The target is a CRM domain-containing protein from Acidithiobacillales, possibly a single domain of it.

Target sequence: MLSSKERQALKARAHPLQPVLLVGSAGLGPALMEELDRVLLHHELIKVRLPAVERELRDAMVAEILATSGAEAIARIGRILILYRPRPPEPGTLASAATPVPARKVAARRTRH

Starting binder sequence: SLYEEALREFGPGGSMAELIEDLLEAQAEEDDEEARDVFEYIKIQARINPKAREFYDRHREEFERLYYDYVRRRRAQ

Computed backbone of the complex, before any changes:
């Protein structure tokens, strides 16, 4: 869960971005959702341009995008939706990633007399 | 109109034309917070994008009228 400071930092990072995805008035289809997943995996932080439809329908589209993508809405500015979905860290680089892998080369055997 | 000028210069998918449209929509809905947020975003884009800056500077009085006339009308309520 993002703190208020983290959300503000993400908004600032998003300012120079151009929308990478345009949602048409036809709405959300499987191809669009596949593309959304692909761009989130690549960029993590993106802008999406929503269609010029009724506010209620536009709100429903946002809800569906969030539910199906797992992304968090950082901000919504008019018809621009800023989404953030961090990639999971590599399993080998998680909390103990800085710890070297114990040497398997049996140096320990040698130390026990 | 300001929107038509932006559409001609930036195209229908251009950020400035879309932001002006969003500002007009927020004002029509009388969504004061959204209108403020969109106008601030227009100014941010003018600071970081040279094309947007040149357009904003050329039409500065129109941008300011567009937003501050709205603010004045809302304050009268």

All structures and outcomes here are computed predictions, with no affinity measurements behind them.

What follows from p.Glu34His, in helix 3 of the binder? The variant is inferior by the score, so the starting design remains the parent sequence, the best so far on which each step builds. Neither version has a reliable placement on the target, so contacts cannot explain the drop.

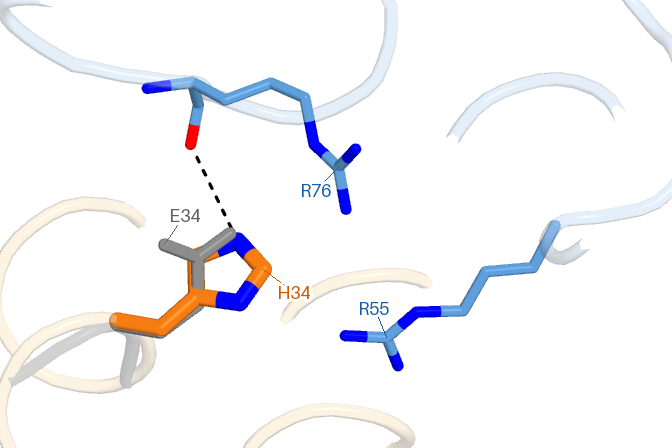
The p.Glu34His change near target Arg55 and Arg76, with the old binder laid onto the new pose, the old side chain gray, the new one orange and target residues blue. Dashes in these pictures mark polar contacts in a single prediction; a bond that most other predictions lack is treated as absent in the text.

How do p.Glu34Arg, p.Gln45Ile and p.Ile48Val fare together in helix 3? By the score they are inferior, and the parent sequence stays. They reverse a charge, replace an amide with a hydrophobic group and shorten a nonpolar side chain, but the binding mode remains uncertain and no single change can be blamed.

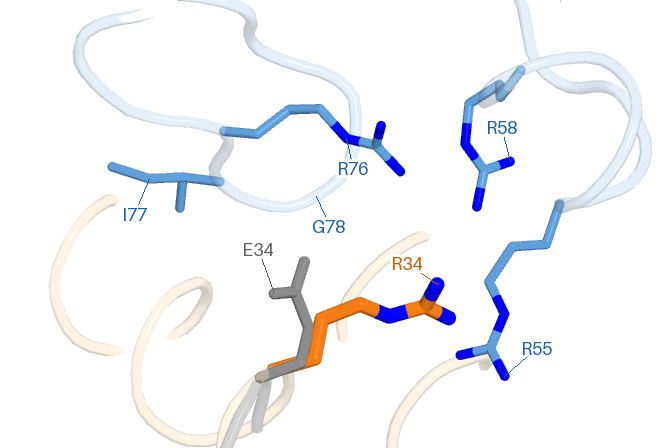
The p.Glu34Arg change with target Arg55, Arg58, Arg76, Ile77 and Gly78.

What comes of pairing p.Asp22Asn in helix 2 with p.Val38Leu in helix 3? The pair proves inferior by the score and is dropped. One change removes a negative charge and the other enlarges a hydrophobic side chain, with no trustworthy complex to show which matters.

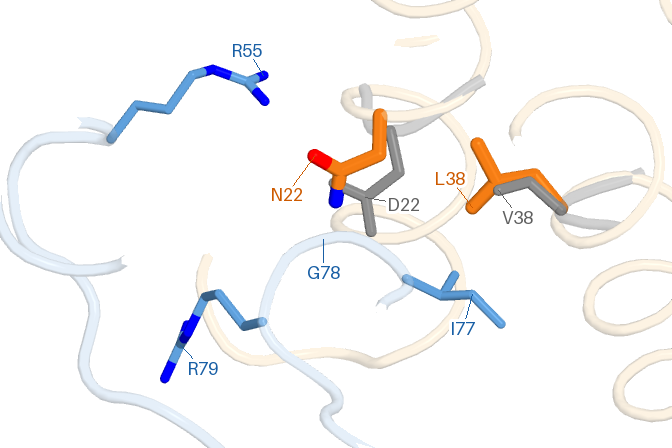
The p.Asp22Asn and p.Val38Leu changes with target Arg55, Ile77, Gly78 and Arg79, the old binder overlaid on the new pose.

What happens with p.Glu21Asp and p.Asp22His in helix 2, plus p.Ile44Tyr in helix 3? This step gives an inferior design by the score, leaving the parent sequence in place. One acid is shortened, its neighbour loses its charge and helix 3 gains an aromatic ring, but the docking is too uncertain to interpret.

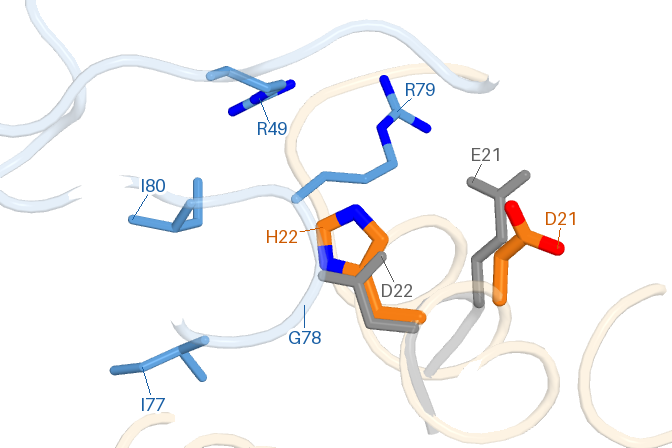
The p.Asp22His and p.Glu21Asp changes with target Arg49, Ile77, Gly78, Arg79 and Ile80.

How does p.Glu25Trp in helix 2 compare? It is about level by the score and is not adopted. Tryptophan offers a broad surface for packing, yet the binder still has no well-defined position on the target.

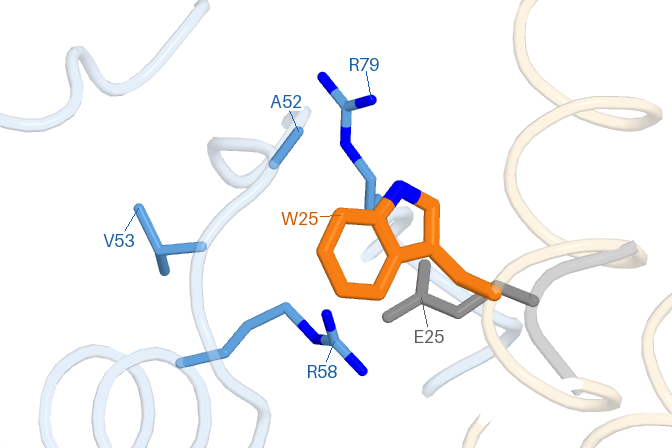
The p.Glu25Trp change with target Ala52, Val53, Arg58 and Arg79.

What results from p.Glu25Arg in helix 2, p.Asp31Asn in the following loop and p.Glu34Leu in helix 3? The combination is inferior by the score and is set aside. Replacing three acids makes the binder less negative, but without a dependable pose the loss cannot be traced to any contact.

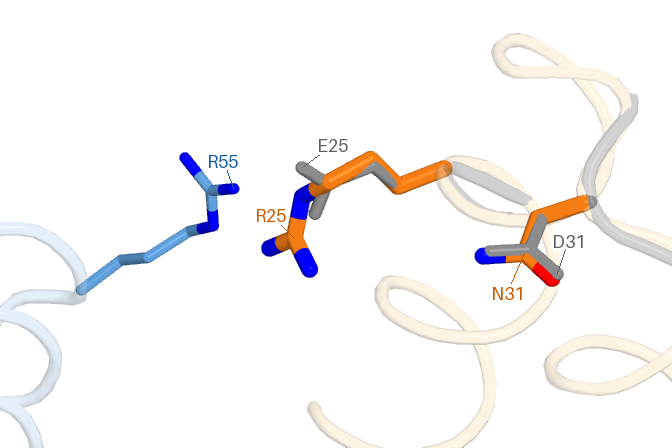
The p.Glu25Arg and p.Asp31Asn changes near target Arg55, the old binder overlaid on the new pose.

What does p.Glu18Met do in helix 2? It is far superior by the score, and this variant becomes the parent sequence. Where there was no reliable pose, binder Met18 now rests against target Pro19 and Arg49, and its backbone hydrogen-bonds to that arginine. A flexible, nonpolar side chain plausibly suits the proline ring and the hydrocarbon part of the arginine, whereas a glutamate would be costly to strip of water there.

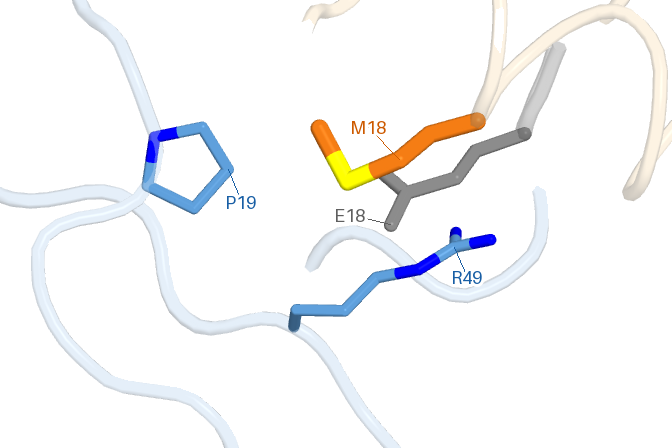
The p.Glu18Met change with target Pro19 and Arg49.

Where do p.Glu34Asn and p.Ile44Val in helix 3, with p.Asp57Asn in helix 4, leave the design? It comes out superior by the score, and all three changes are carried forward. Binder Glu34 lay against target Gly78, while Asn34 hydrogen-bonds to that glycine's backbone, a natural partner for an amide. Binder Val44 touches target His15 as isoleucine did, and position 57 makes no lasting contact in either form. Elsewhere, binder Glu29 gains a salt bridge to target Arg58. The new polar contacts may explain the gain, though this step isolates none of the changes.

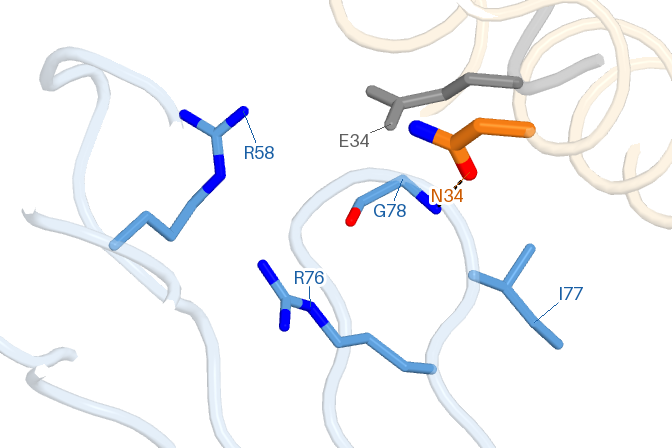
The p.Glu34Asn change with target Arg58, Arg76, Ile77 and Gly78.

What is the effect of p.Gly13Glu in the loop before helix 2, together with p.Tyr41Glu in helix 3? By the score the pair is superior, and both changes join the parent sequence. Binder Tyr41 hydrogen-bonded to target His15 and Lys47 and leaned on His15 and Ile77. Glu41 keeps only the His15 hydrogen bond and the Ile77 packing. Binder Glu13 just grazes target Gln18, where glycine had no consistent contact. These contacts do not explain the gain. Extra negative charge facing an arginine-rich surface may help, but neither change can be credited alone.

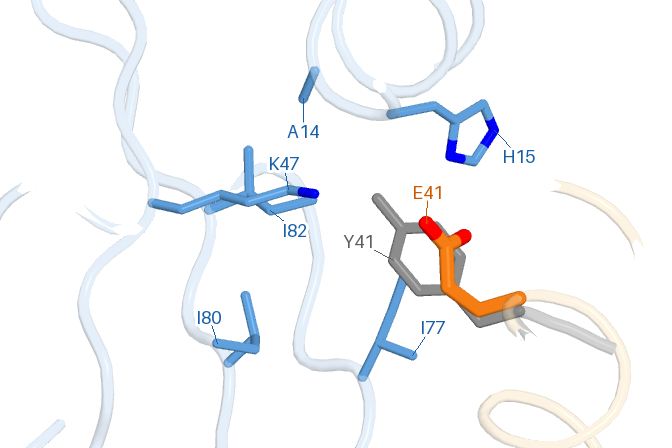
The p.Tyr41Glu change with target residues including His15, Lys47 and Ile77.

How does the design respond to p.Asn34Asp in helix 3? It is essentially unchanged by the score, so Asn34 stays. Aspartate also hydrogen-bonds to the backbone of target Gly78. Meanwhile, binder Met18 gains packing with target Ile80, and binder Glu29 loses it with target Arg55. Position 34 seems to accept a short hydrogen-bonding side chain whether charged or neutral.

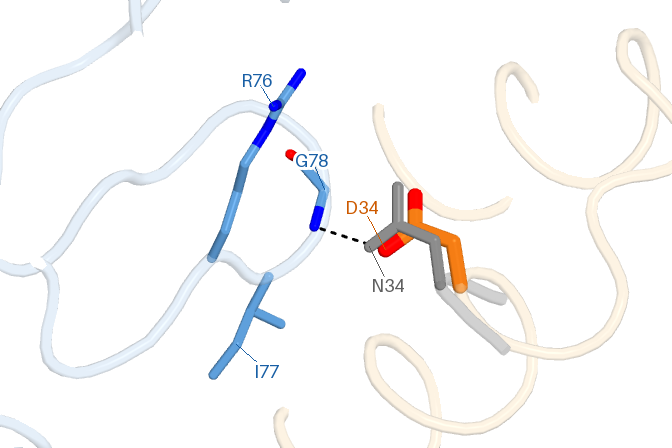
The p.Asn34Asp change with target Arg76, Ile77 and Gly78.

What follows from p.Asp22Gln in helix 2? The variant is far inferior by the score and is discarded. Binder Asp22 forms salt bridges with target Arg49 and Arg79. Glutamine retains the packing against target Gly78 and Arg79 and the hydrogen bond to the Arg79 backbone, but loses both bridges.

Neighbours are affected too: binder Glu21 loses its bridge to target Arg49, and binder Met18 and Glu25 lose packing with target Pro19 and Arg79, respectively. A new bridge from binder Glu13 to target Arg49 does not compensate. The likely lesson is that a short acid engaging both arginines holds this stretch of helix in place.

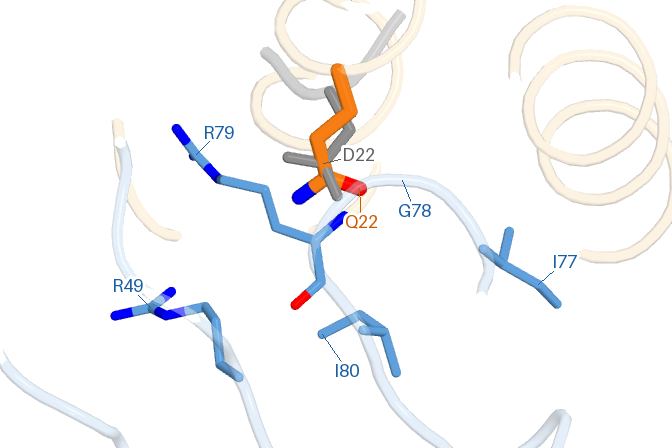
The p.Asp22Gln change with target Arg49, Ile77, Gly78, Arg79 and Ile80.

What about p.Val44Ile, which restores the starting residue in helix 3? The two versions are comparable by the score, and the parent sequence keeps valine. Both branched side chains sit against target His15, so the extra carbon appears to matter little. This suggests that the earlier gain involving p.Ile44Val owed more to the changes that accompanied it.

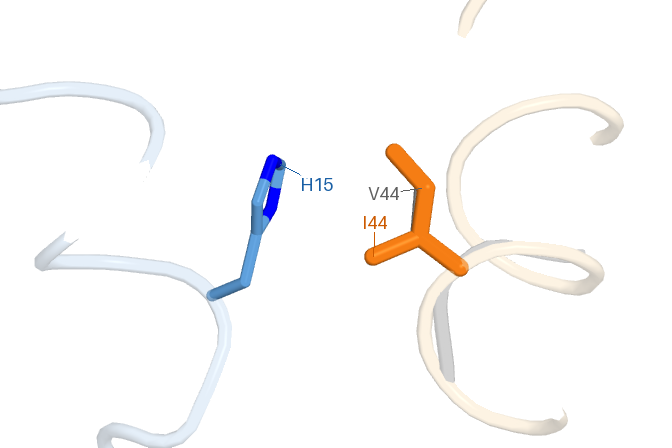
The p.Val44Ile change with target His15.

How does p.Met18Phe in helix 2 fare? It roughly ties by the score, and methionine is retained. Binder Phe18 preserves the packing with target Pro19 and Arg49 and also reaches Ile80, while binder Glu29 no longer lies against target Arg55. Hydrophobic character probably counts for more here than exact shape, and an added contact need not improve a design.

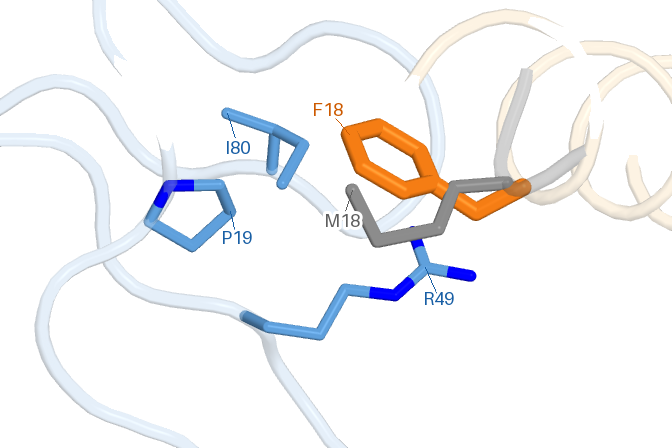
The p.Met18Phe change with target Pro19, Arg49 and Ile80.

What comes of combining p.Glu13Asn in the loop, p.Glu25Leu in helix 2 and p.Glu41Asp in helix 3? By the score the result is far inferior, and none is kept. Binder Leu25 still lies along target Arg79 but cannot form glutamate's salt bridge. Binder Asn13 only brushes target Gln18, as before, and binder Asp41 keeps the hydrogen bond to target His15 and the packing with Ile77. The lost bridge and reduced negative charge are plausible causes, although the three effects cannot be separated.

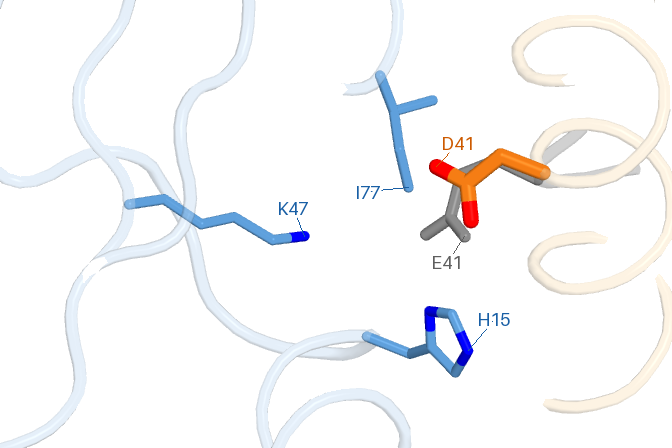
The p.Glu41Asp change with target His15, Lys47 and Ile77.

What happens with p.Asp22His in helix 2, p.Asp31Ser in the following loop and p.Ile48Val in helix 3? This design is inferior by the score, by a wide margin, so the parent sequence stands. Binder His22 touches target Gly78 and Arg79 and hydrogen-bonds to the latter, but both of aspartate's salt bridges vanish. Binder Asp31 packed and formed a salt bridge with target Arg55, which serine scarcely reaches. Binder Ile48 covered target His15 and Pro16, whereas valine only skims His15.

Target Arg49 also loses its contacts with binder Met18 and Glu21, though it gains a bridge to Glu13, and binder Asn34 settles against target Gly78. Each changed site gives up an interaction, so all three may contribute.

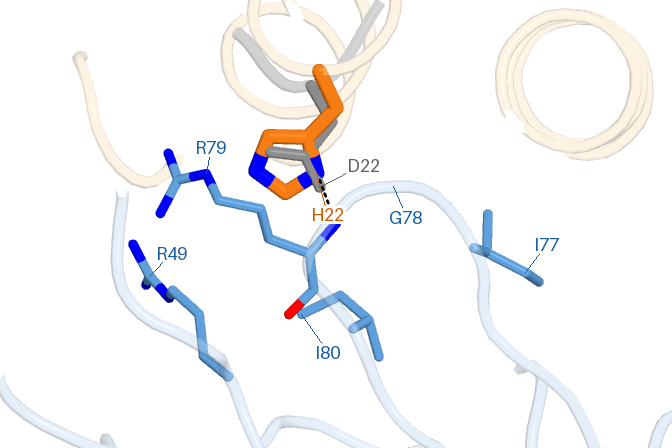
The p.Asp22His change with target Arg49, Ile77, Gly78, Arg79 and Ile80.

How do p.Asp22Pro in helix 2 and p.Asp37Gly and p.Val44Trp in helix 3 work out? They are far inferior by the score and are not carried forward. In the parent sequence, Asp22 bridges two target arginines, Asp37 lightly touches target Arg76 and Ile77, and Val44 meets target His15. The variant can no longer be placed reliably at all. Proline and glycine tend to destabilize helices, two acids are gone and tryptophan may crowd its site, so several causes are possible.

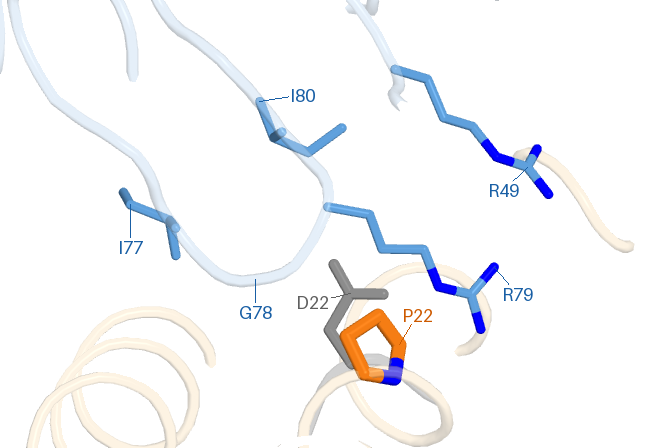
The p.Asp22Pro change with target Arg49, Ile77, Gly78, Arg79 and Ile80.

The best design overall carries p.Gly13Glu, p.Glu18Met, p.Glu34Asn, p.Tyr41Glu, p.Ile44Val and p.Asp57Asn. It is far superior to the start by the score, and its interface is predicted with confidence.

Final binder sequence: SLYEEALREFGPEGSMAMLIEDLLEAQAEEDDENARDVFEEIKVQARINPKAREFYNRHREEFERLYYDYVRRRRAQ

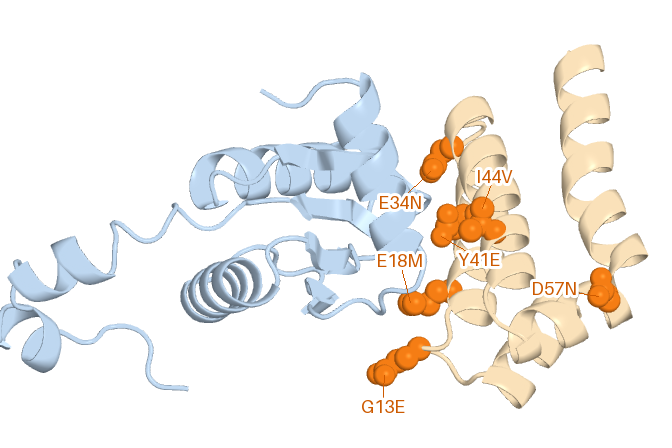
The whole final complex, with the target pale blue, the binder pale orange and side chains that differ from the start as orange spheres.

Against this target, the predictions favor a hydrophobic anchor beside a run of acids. Binder position 18 suits methionine or phenylalanine, set against target Pro19 and Arg49. Binder Glu21 and Asp22 pair with target Arg49 and Arg79, Glu25 with target Arg79, Glu29 with target Arg58, and Asp31 with target Arg55. Among these acids, Asp22 has the clearest support.

On helix 3, the predictions favor asparagine or aspartate at position 34 for the backbone of target Gly78, and valine or isoleucine at 44 for target His15. In the model, binder Val38 and Glu41 cover target Ile77, and binder Ile48 covers target His15 and Pro16. Hydrogen bonds link binder Glu41 and Gln45 to target His15, and binder Ser15 to target Gln18.

For predicted binding, the main things to avoid are glutamate at position 18 and loss of the aspartate at 22. Removing the acids at 25 or 31, shortening Ile48 and putting proline or glycine into the contacting helices also look unfavorable, though that evidence comes only from combined changes.